User: What surface does this 72-residue minibinder cover? Its target is a bacterial pyridoxal phosphate-dependent enzyme with the aminotransferase class I/II fold.

Target: LIGAISTLQSQTSSCPSSISQAAAAAALDGPQDFVRDSVAVYRERRDAALAGLGAVDGLEPIAPDGAFYLYVDCSGLIGLVRPDGRALEDDRDVTMFLLEEAGVAVIQGSAYGRSPFFRISFATDLDTIEQATAAVADAVARLERPAA

Starting binder: HSSYELHAFPPPKSEEEMEEDVEEILELVKRDGGYLYEMFKELMKEGESVADFLRRRFRAGKAIRANVEYEN

Folding the sequences together gives this model.
């Protein structure tokens, strides 16, 4: 899906600059319904992931630059305490917490030079995105501020 | 070129479905270049295989949703 969307976006954007997007949609014969539908699916999945993660206190997703994944700032979770008493000290701890308690294996951002972040794909169906973000929200809701 | 996919495995409804899901996740672990394995390893009990860990989680009624990154 990602490859196909990227290819179609590239092909449909081959026209000159500011006229190109509107004119490309008007100038394309045949499968304009397919191109429009593919972009709409991408936006829908992107927006669902952004909304679901953005609603989680302590997470701040960053709108993607055309990719099928989000970087999510998780600095708001650092220092919070799991039900078993362990504190989340870095994005590795956040990543392991999300796998264990939300069942979502995300990609640790410090492995890619960004900390404290993680990456999560939305290259999947809408139900999966909604279930994954709900599971993350439920898990984060179990975290507590450290004792004074 | 990298691909990012999110693969979903809700709690299986039968032992047969569970074993199919386990086999599929093991294939994802192979394609992932070791990242999923290292995450699972941290949650595995002593002497437990990845397959045993996945079965234990599924039998506890828990899902797994995994980001997989690989080169195309």
């Amino acid at each position: 899906l990602i490859g196909a969307i990227s290819t179609l976006q590239s092909q449909t954007s081959s026209c000159p600059s500011s006229i190109s997007q509107a004119a490309a949609a008007a100038a394309l014969d045949g499968p304009q319904d397919f191109v429009r539908d593919s972009v709409a699916v991408y936006r829908e999945r992107r927006d669902a992931a952004l909304a679901g993660l953005g609603a989680v206190d302590g997470l701040e997703p960053i709108a993607p630059d055309g990719a099928f994944y989000l970087y999510v700032d998780c600095s708001g979770l650092i220092g919070l305490v799991r039900p078993d008493g362990r504190a989340l000290e870095d994005d590795r701890d956040v990543t392991m917490f999300l796998l264990e308690e939300a069942g979502v294996a995300v990609i640790q951002g410090s492995a890619y030079g960004r900390s404290p972040f993680f990456r999560i794909s939305f290259a999947t169906d809408l139900d999966t995105i909604e279930q994954a973000t709900a599971a993350v929200a439920d898990a984060v809701a179990r975290l507590e501020r450290p004792a004074a | 070129h990298s691909s990012y996919e999110l693969h979903a495995f809700p709690p299986p409804k039968s032992e047969e479905e569970m074993e199919e899901d386990v086999e599929e996740i093991l294939e994802l672990v192979k394609r992932d270049g070791g990242y999923l394995y290292e995450m699972f390893k941290e949650l595995m009990k002593e002497g437990e295989s990845v397959a045993d860990f996945l079965r234990r989680r599924f039998r506890a009624g828990k899902a797994i949703r995994a980001n997989v990154e690989y080169e195309n």

Reply: The binder's second helix lies against the target helix bearing Arg92, Met96 and Leu99. Its two strands run along the target's Gly103 to Ile107 and Arg119 to Thr124 segments, reaching Thr128. All structures and binding effects here are predicted, not measured.

User: What does A8F+L36I do?

Reply: Binder Ala8 rests against target Thr128, while Leu36 grazes Ala105. Predicted binding is greatly reduced, and no reliable pose emerges. Phenylalanine may be too bulky there, though isoleucine could also be responsible.

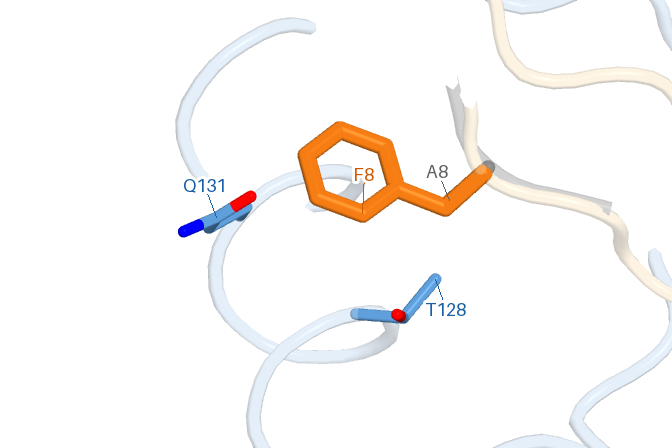
A8F near Thr128 and Gln131, with the old side chain gray, the new one orange and target residues blue. In every panel, a dashed line is a polar contact in that particular model; some don't hold up in repeat predictions, and the text doesn't count them.

User: How about Y35E+F53W?

Reply: Binder Tyr35 hydrogen-bonds to the target backbone at Val106 and Gln108 and lies against Ile107; Phe53 has no lasting contact. Predicted binding is improved, making this the working design. The pose shifts: Glu35 only brushes target Arg92, Trp53 skims Leu99, and binder Ile64 now meets Leu99. These light contacts don't explain the gain.

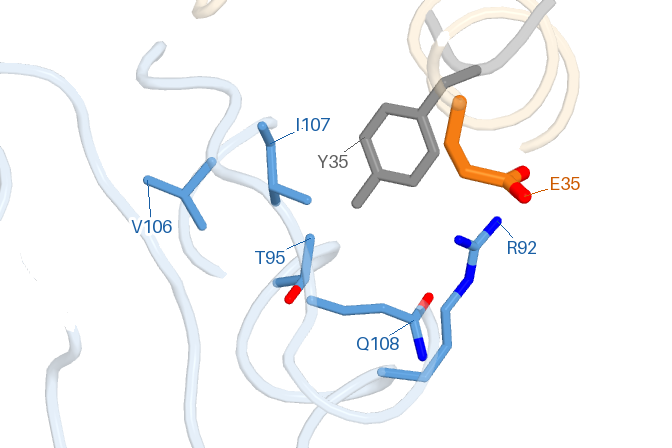
Y35E with target Arg92, Thr95, Val106, Ile107 and Gln108.

User: And E42Q+L43E?

Reply: Binder Glu42 forms a salt bridge with target Arg92 and touches Met96; Leu43 nestles against Met96, Leu99 and Glu100. Predicted affinity falls steeply, with no dependable pose. The pair removes the bridge and puts an acid beside nonpolar residues and target Glu100, both plausible costs.

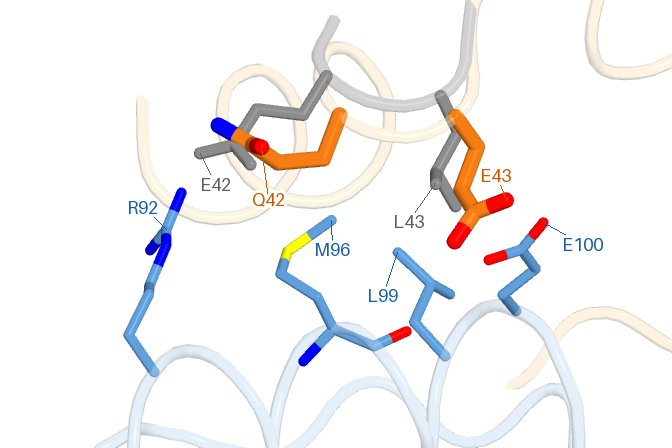
L43E+E42Q overlaid on the earlier pose, with target Arg92, Met96, Leu99 and Glu100.

User: What about E42Q+L43V?

Reply: The same salt bridge and leucine packing are involved. Predicted binding is much weaker. Gln42 hydrogen-bonds to target Arg92 and Val43 keeps leucine's partners, but binder Met39 loses Met96. A neutral amide may be a poor substitute for the charge, or valine may fill the space less well.

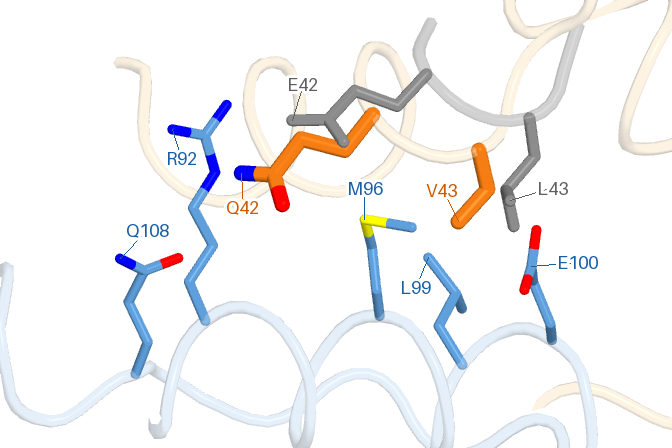
L43V+E42Q near target Arg92, Met96, Leu99 and Glu100.

User: How does L6I+N67R fare?

Reply: Binder Leu6 contacts target Ser121, Thr124 and Thr128. Asn67 pairs backbones with Ala105, hydrogen-bonds to Ser121's backbone, and touches Ile107 and Ile120. The pair is predicted to be very harmful, leaving the pose uncertain. Long, charged arginine may crowd this site, or isoleucine's earlier branching may fit badly.

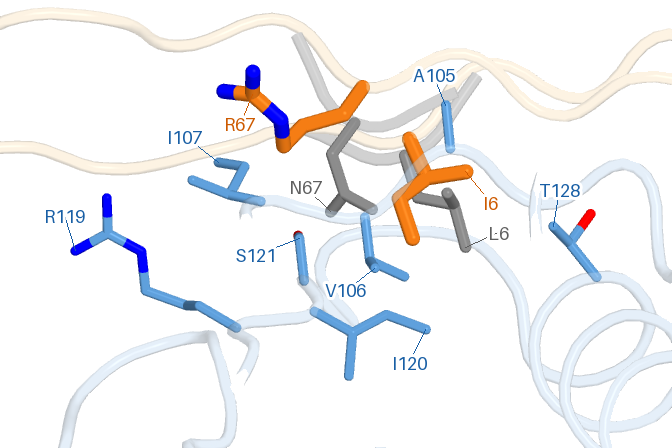
L6I+N67R overlaid on the earlier pose, with target Ala105, Ile120, Ser121 and Thr128.

User: What happens with F40V+E42K?

Reply: Binder Phe40 leans on target Leu99, and Glu42 bridges to Arg92. Predicted affinity falls sharply. Val40 scarcely reaches Leu99, while Lys42 brings a positive charge close to Arg92. Lost packing and repulsion probably both contribute.

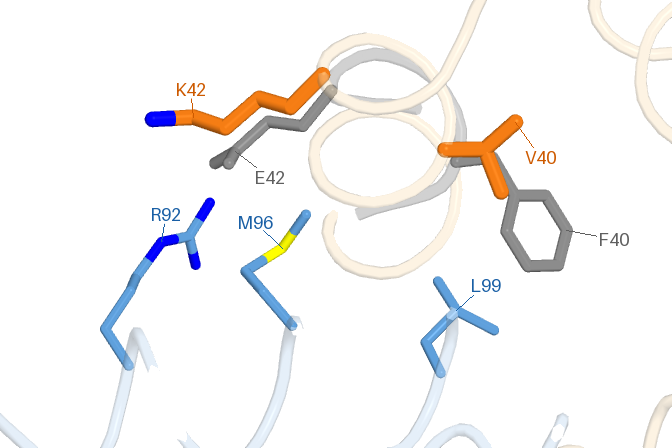
E42K+F40V with target Arg92, Met96 and Leu99, the old binder overlaid on the new pose.

User: And E38W+A63T?

Reply: Binder Glu38 just brushes target Arg92, as Ala63 does Gly103. This is predicted to diminish binding greatly. Trp38 finds no stable partner, and Thr63 remains peripheral. Binder Ile64 loses Leu99, while Arg65 trades Gln131 for Ala102 and Val104. The edited residues' own contacts don't explain so large a drop.

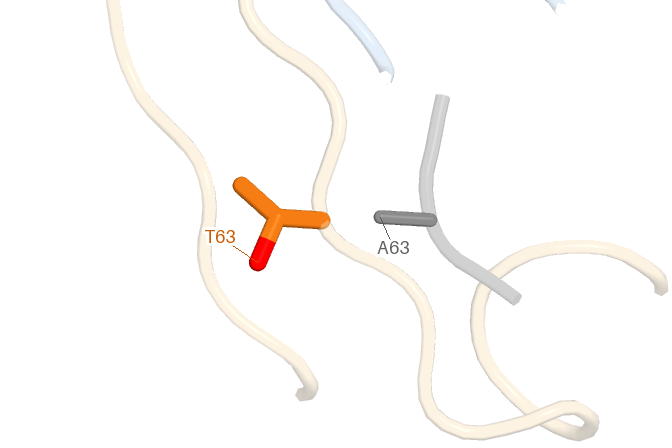
A63T, with no target residue close enough to draw.

User: What does R57L+N67S do?

Reply: Binder Arg57 hydrogen-bonds to target Glu100's backbone, and Asn67 bonds to Ala105 and Ser121. Predicted binding is far weaker, without a trustworthy pose. Leucine's side chain cannot make arginine's hydrogen bond and serine is shorter than asparagine, but this design cannot separate the two.

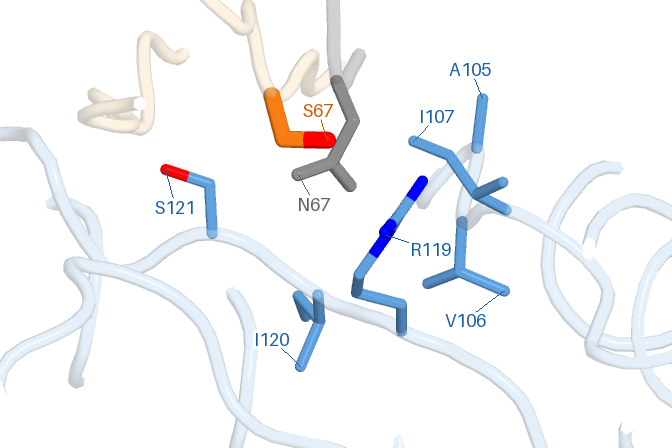
N67S overlaid on the earlier pose, with target Ala105, Ile107, Ile120 and Ser121.

User: How about M39E+I64N?

Reply: Binder Met39 sits among target Thr95, Met96, Leu99 and Ala105, and Ile64 touches Leu99. Predicted binding is severely reduced, and no clear pose forms. Both edits put polar groups against a largely nonpolar patch, where shedding water is probably costly.

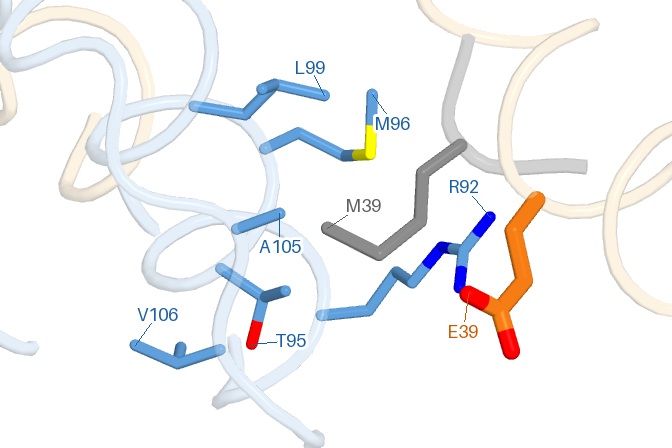
M39E overlaid on the earlier pose, with target Thr95, Met96, Leu99 and Ala105.

User: And L6A+F40A?

Reply: Binder Leu6 covers target Ser121, Thr124 and Thr128, while Phe40 covers Leu99. The edits are predicted to be highly harmful, and the binder's placement is uncertain. Alanines likely leave gaps in two separate parts of the interface.

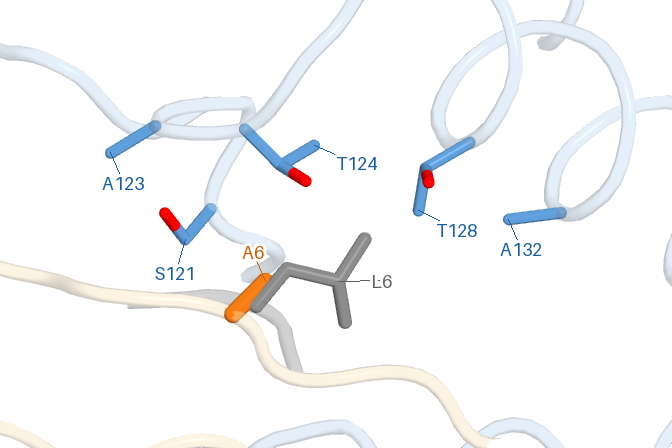
L6A overlaid on the earlier pose, with target Ser121, Thr124 and Thr128.

User: What about M39T+F40I?

Reply: These binder neighbors share target Leu99, with Met39 also reaching Thr95, Met96 and Ala105. Predicted affinity falls a long way. Thr39 retains only Met96 and Leu99, and Ile40 hardly touches Leu99. Shorter, beta-branched side chains probably lack the reach, and they also suit helices less well.

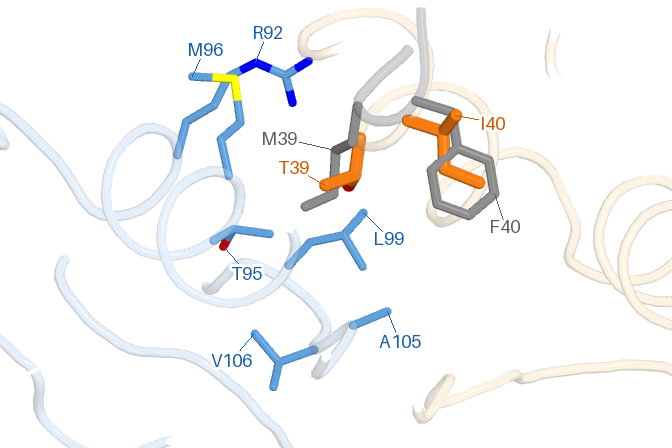
M39T+F40I near target Thr95, Met96, Leu99 and Ala105.

User: How does R65Y+A66I fare?

Reply: Binder Arg65 pairs backbones with target Gly103 and Ala105, hydrogen-bonds to Gln131, and lies against Gln131 and Ala132. Ala66 grazes Ala105. The pair is predicted to boost binding and becomes the working design. Tyr65 keeps the pairing and packing and adds Val104, though the Gln131 hydrogen bond goes; Ile66 still only grazes Ala105. Binder Leu36 settles against Ala105 and Ile107, while Tyr4 loses some packing. The ring may suit this partly nonpolar surface, and isoleucine may steady the strand, but neither is tested alone.

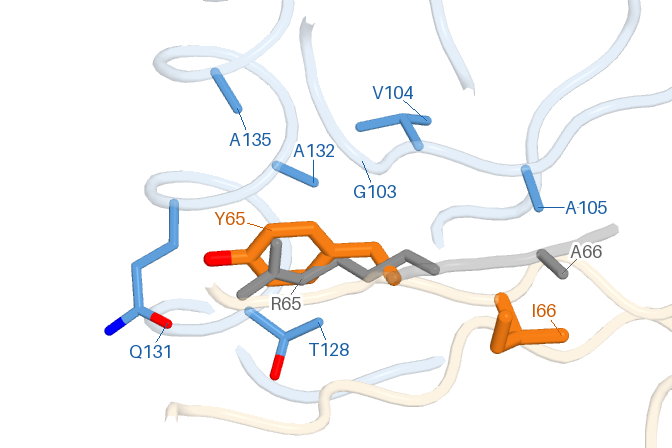
R65Y+A66I with target Gly103, Val104, Ala105, Gln131 and Ala132.

User: What happens with L6V+F40Y?

Reply: Binder Leu6 touches target Ser121, Thr124 and Thr128, with a backbone hydrogen bond to Thr124. Phe40 now contacts both Leu99 and Ala105. Predicted binding is greatly reduced. The pose shifts: Val6 loses Thr128 and the hydrogen bond, Tyr40 loses Ala105, and binder Tyr4 loses its bond to Ser121. Valine may be too short, or tyrosine's hydroxyl may be poorly accommodated.

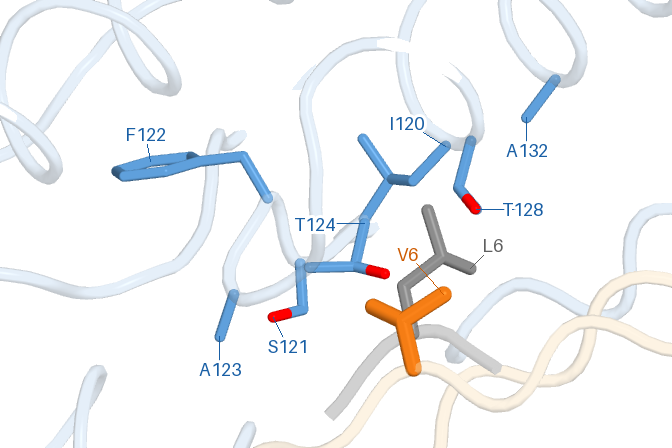
L6V near target Ser121, Thr124 and Thr128.

User: And R31E+N67S?

Reply: Binder Arg31 has no regular target partner. Asn67 bonds to the backbone of target Ala105 and Ser121 and touches Val106 and Ile120. Predicted binding is essentially unchanged, so the working design stays. Glu31 makes no lasting contact, and Ser67 keeps everything except Val106, suggesting a small polar residue suffices. That points to R57L in the earlier loss with N67S, although the working design has since changed.

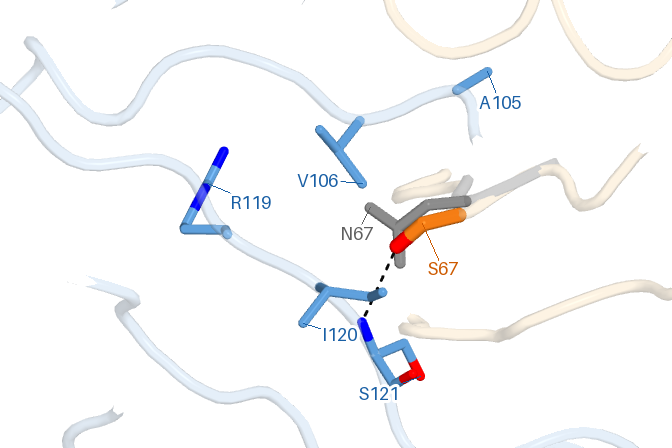
N67S with target Ala105, Val106, Ile120 and Ser121.

User: How about R31E+Y37L?

Reply: Neither binder Arg31 nor Tyr37 consistently touches the target. The pair is predicted to be harmless but brings no clear gain, so it isn't carried forward. The replacements also stay off the interface, which likely explains the tolerance.

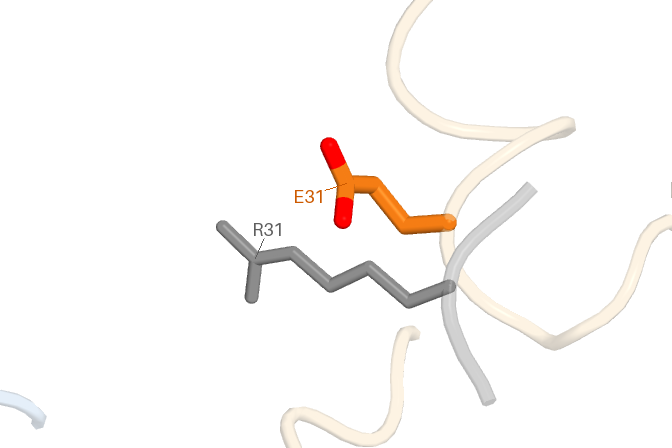
R31E, with no target residue near enough to show.

User: What does L36E+Y65L do?

Reply: Binder Leu36 lies against target Ala105, Val106 and Ile107; Tyr65 covers Val104, Gln131 and Ala132. Predicted binding is much weaker. Leu65 preserves tyrosine's contacts, but Glu36 only skims Ala105 and Ile107, and binder Met39, Phe40 and Asn67 each lose a contact. Charge against this nonpolar stretch is the likelier cause, though losing the ring may matter too.

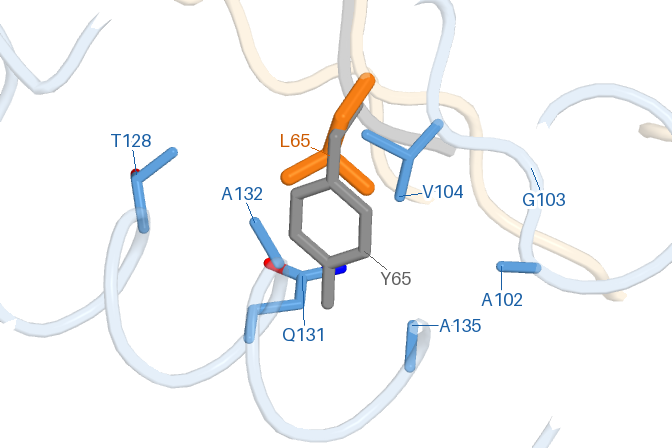
Y65L near target Gly103, Val104, Gln131 and Ala132.

User: Which design is best overall?

Reply: The one carrying Y35E+F53W+R65Y+A66I, whose predicted binding is stronger than the starting binder's.

Final binder: HSSYELHAFPPPKSEEEMEEDVEEILELVKRDGGELYEMFKELMKEGESVADWLRRRFRAGKAIYINVEYEN

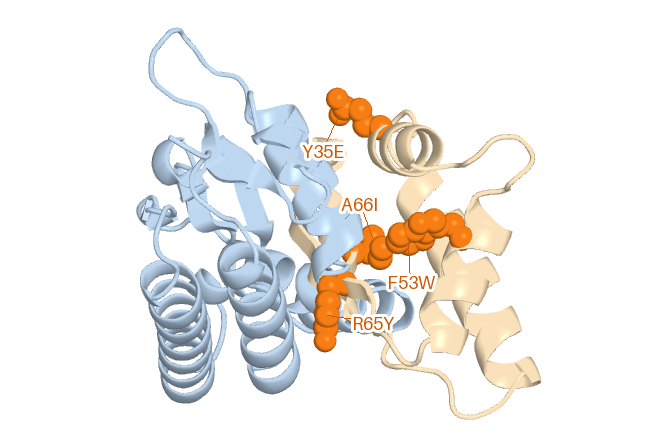
The final complex, with the target pale blue, the binder pale orange and changed side chains as orange spheres.

User: What does this target want from a binder?

Reply: The predictions favor sizeable nonpolar side chains at binder Leu36, Met39, Phe40 and Leu43, covering target Met96, Leu99 and Ala105 to Ile107, with an acid at binder position 42 facing Arg92. They favor strands that bond to the target backbone, with leucine at position 6 reaching Thr128, alanine at 8, tyrosine at 65 over Val104 and Ala132, and a small polar residue at 67. Binder Arg57's bond to the target backbone also seems worth keeping, while positions 31 and 37 look tolerant.

Because the edits come in pairs, these individual preferences are inferences. The predictions argue against putting charge on the nonpolar patch, shortening the side chains that cover it, crowding the strands, or neutralizing or reversing the charge opposite target Arg92.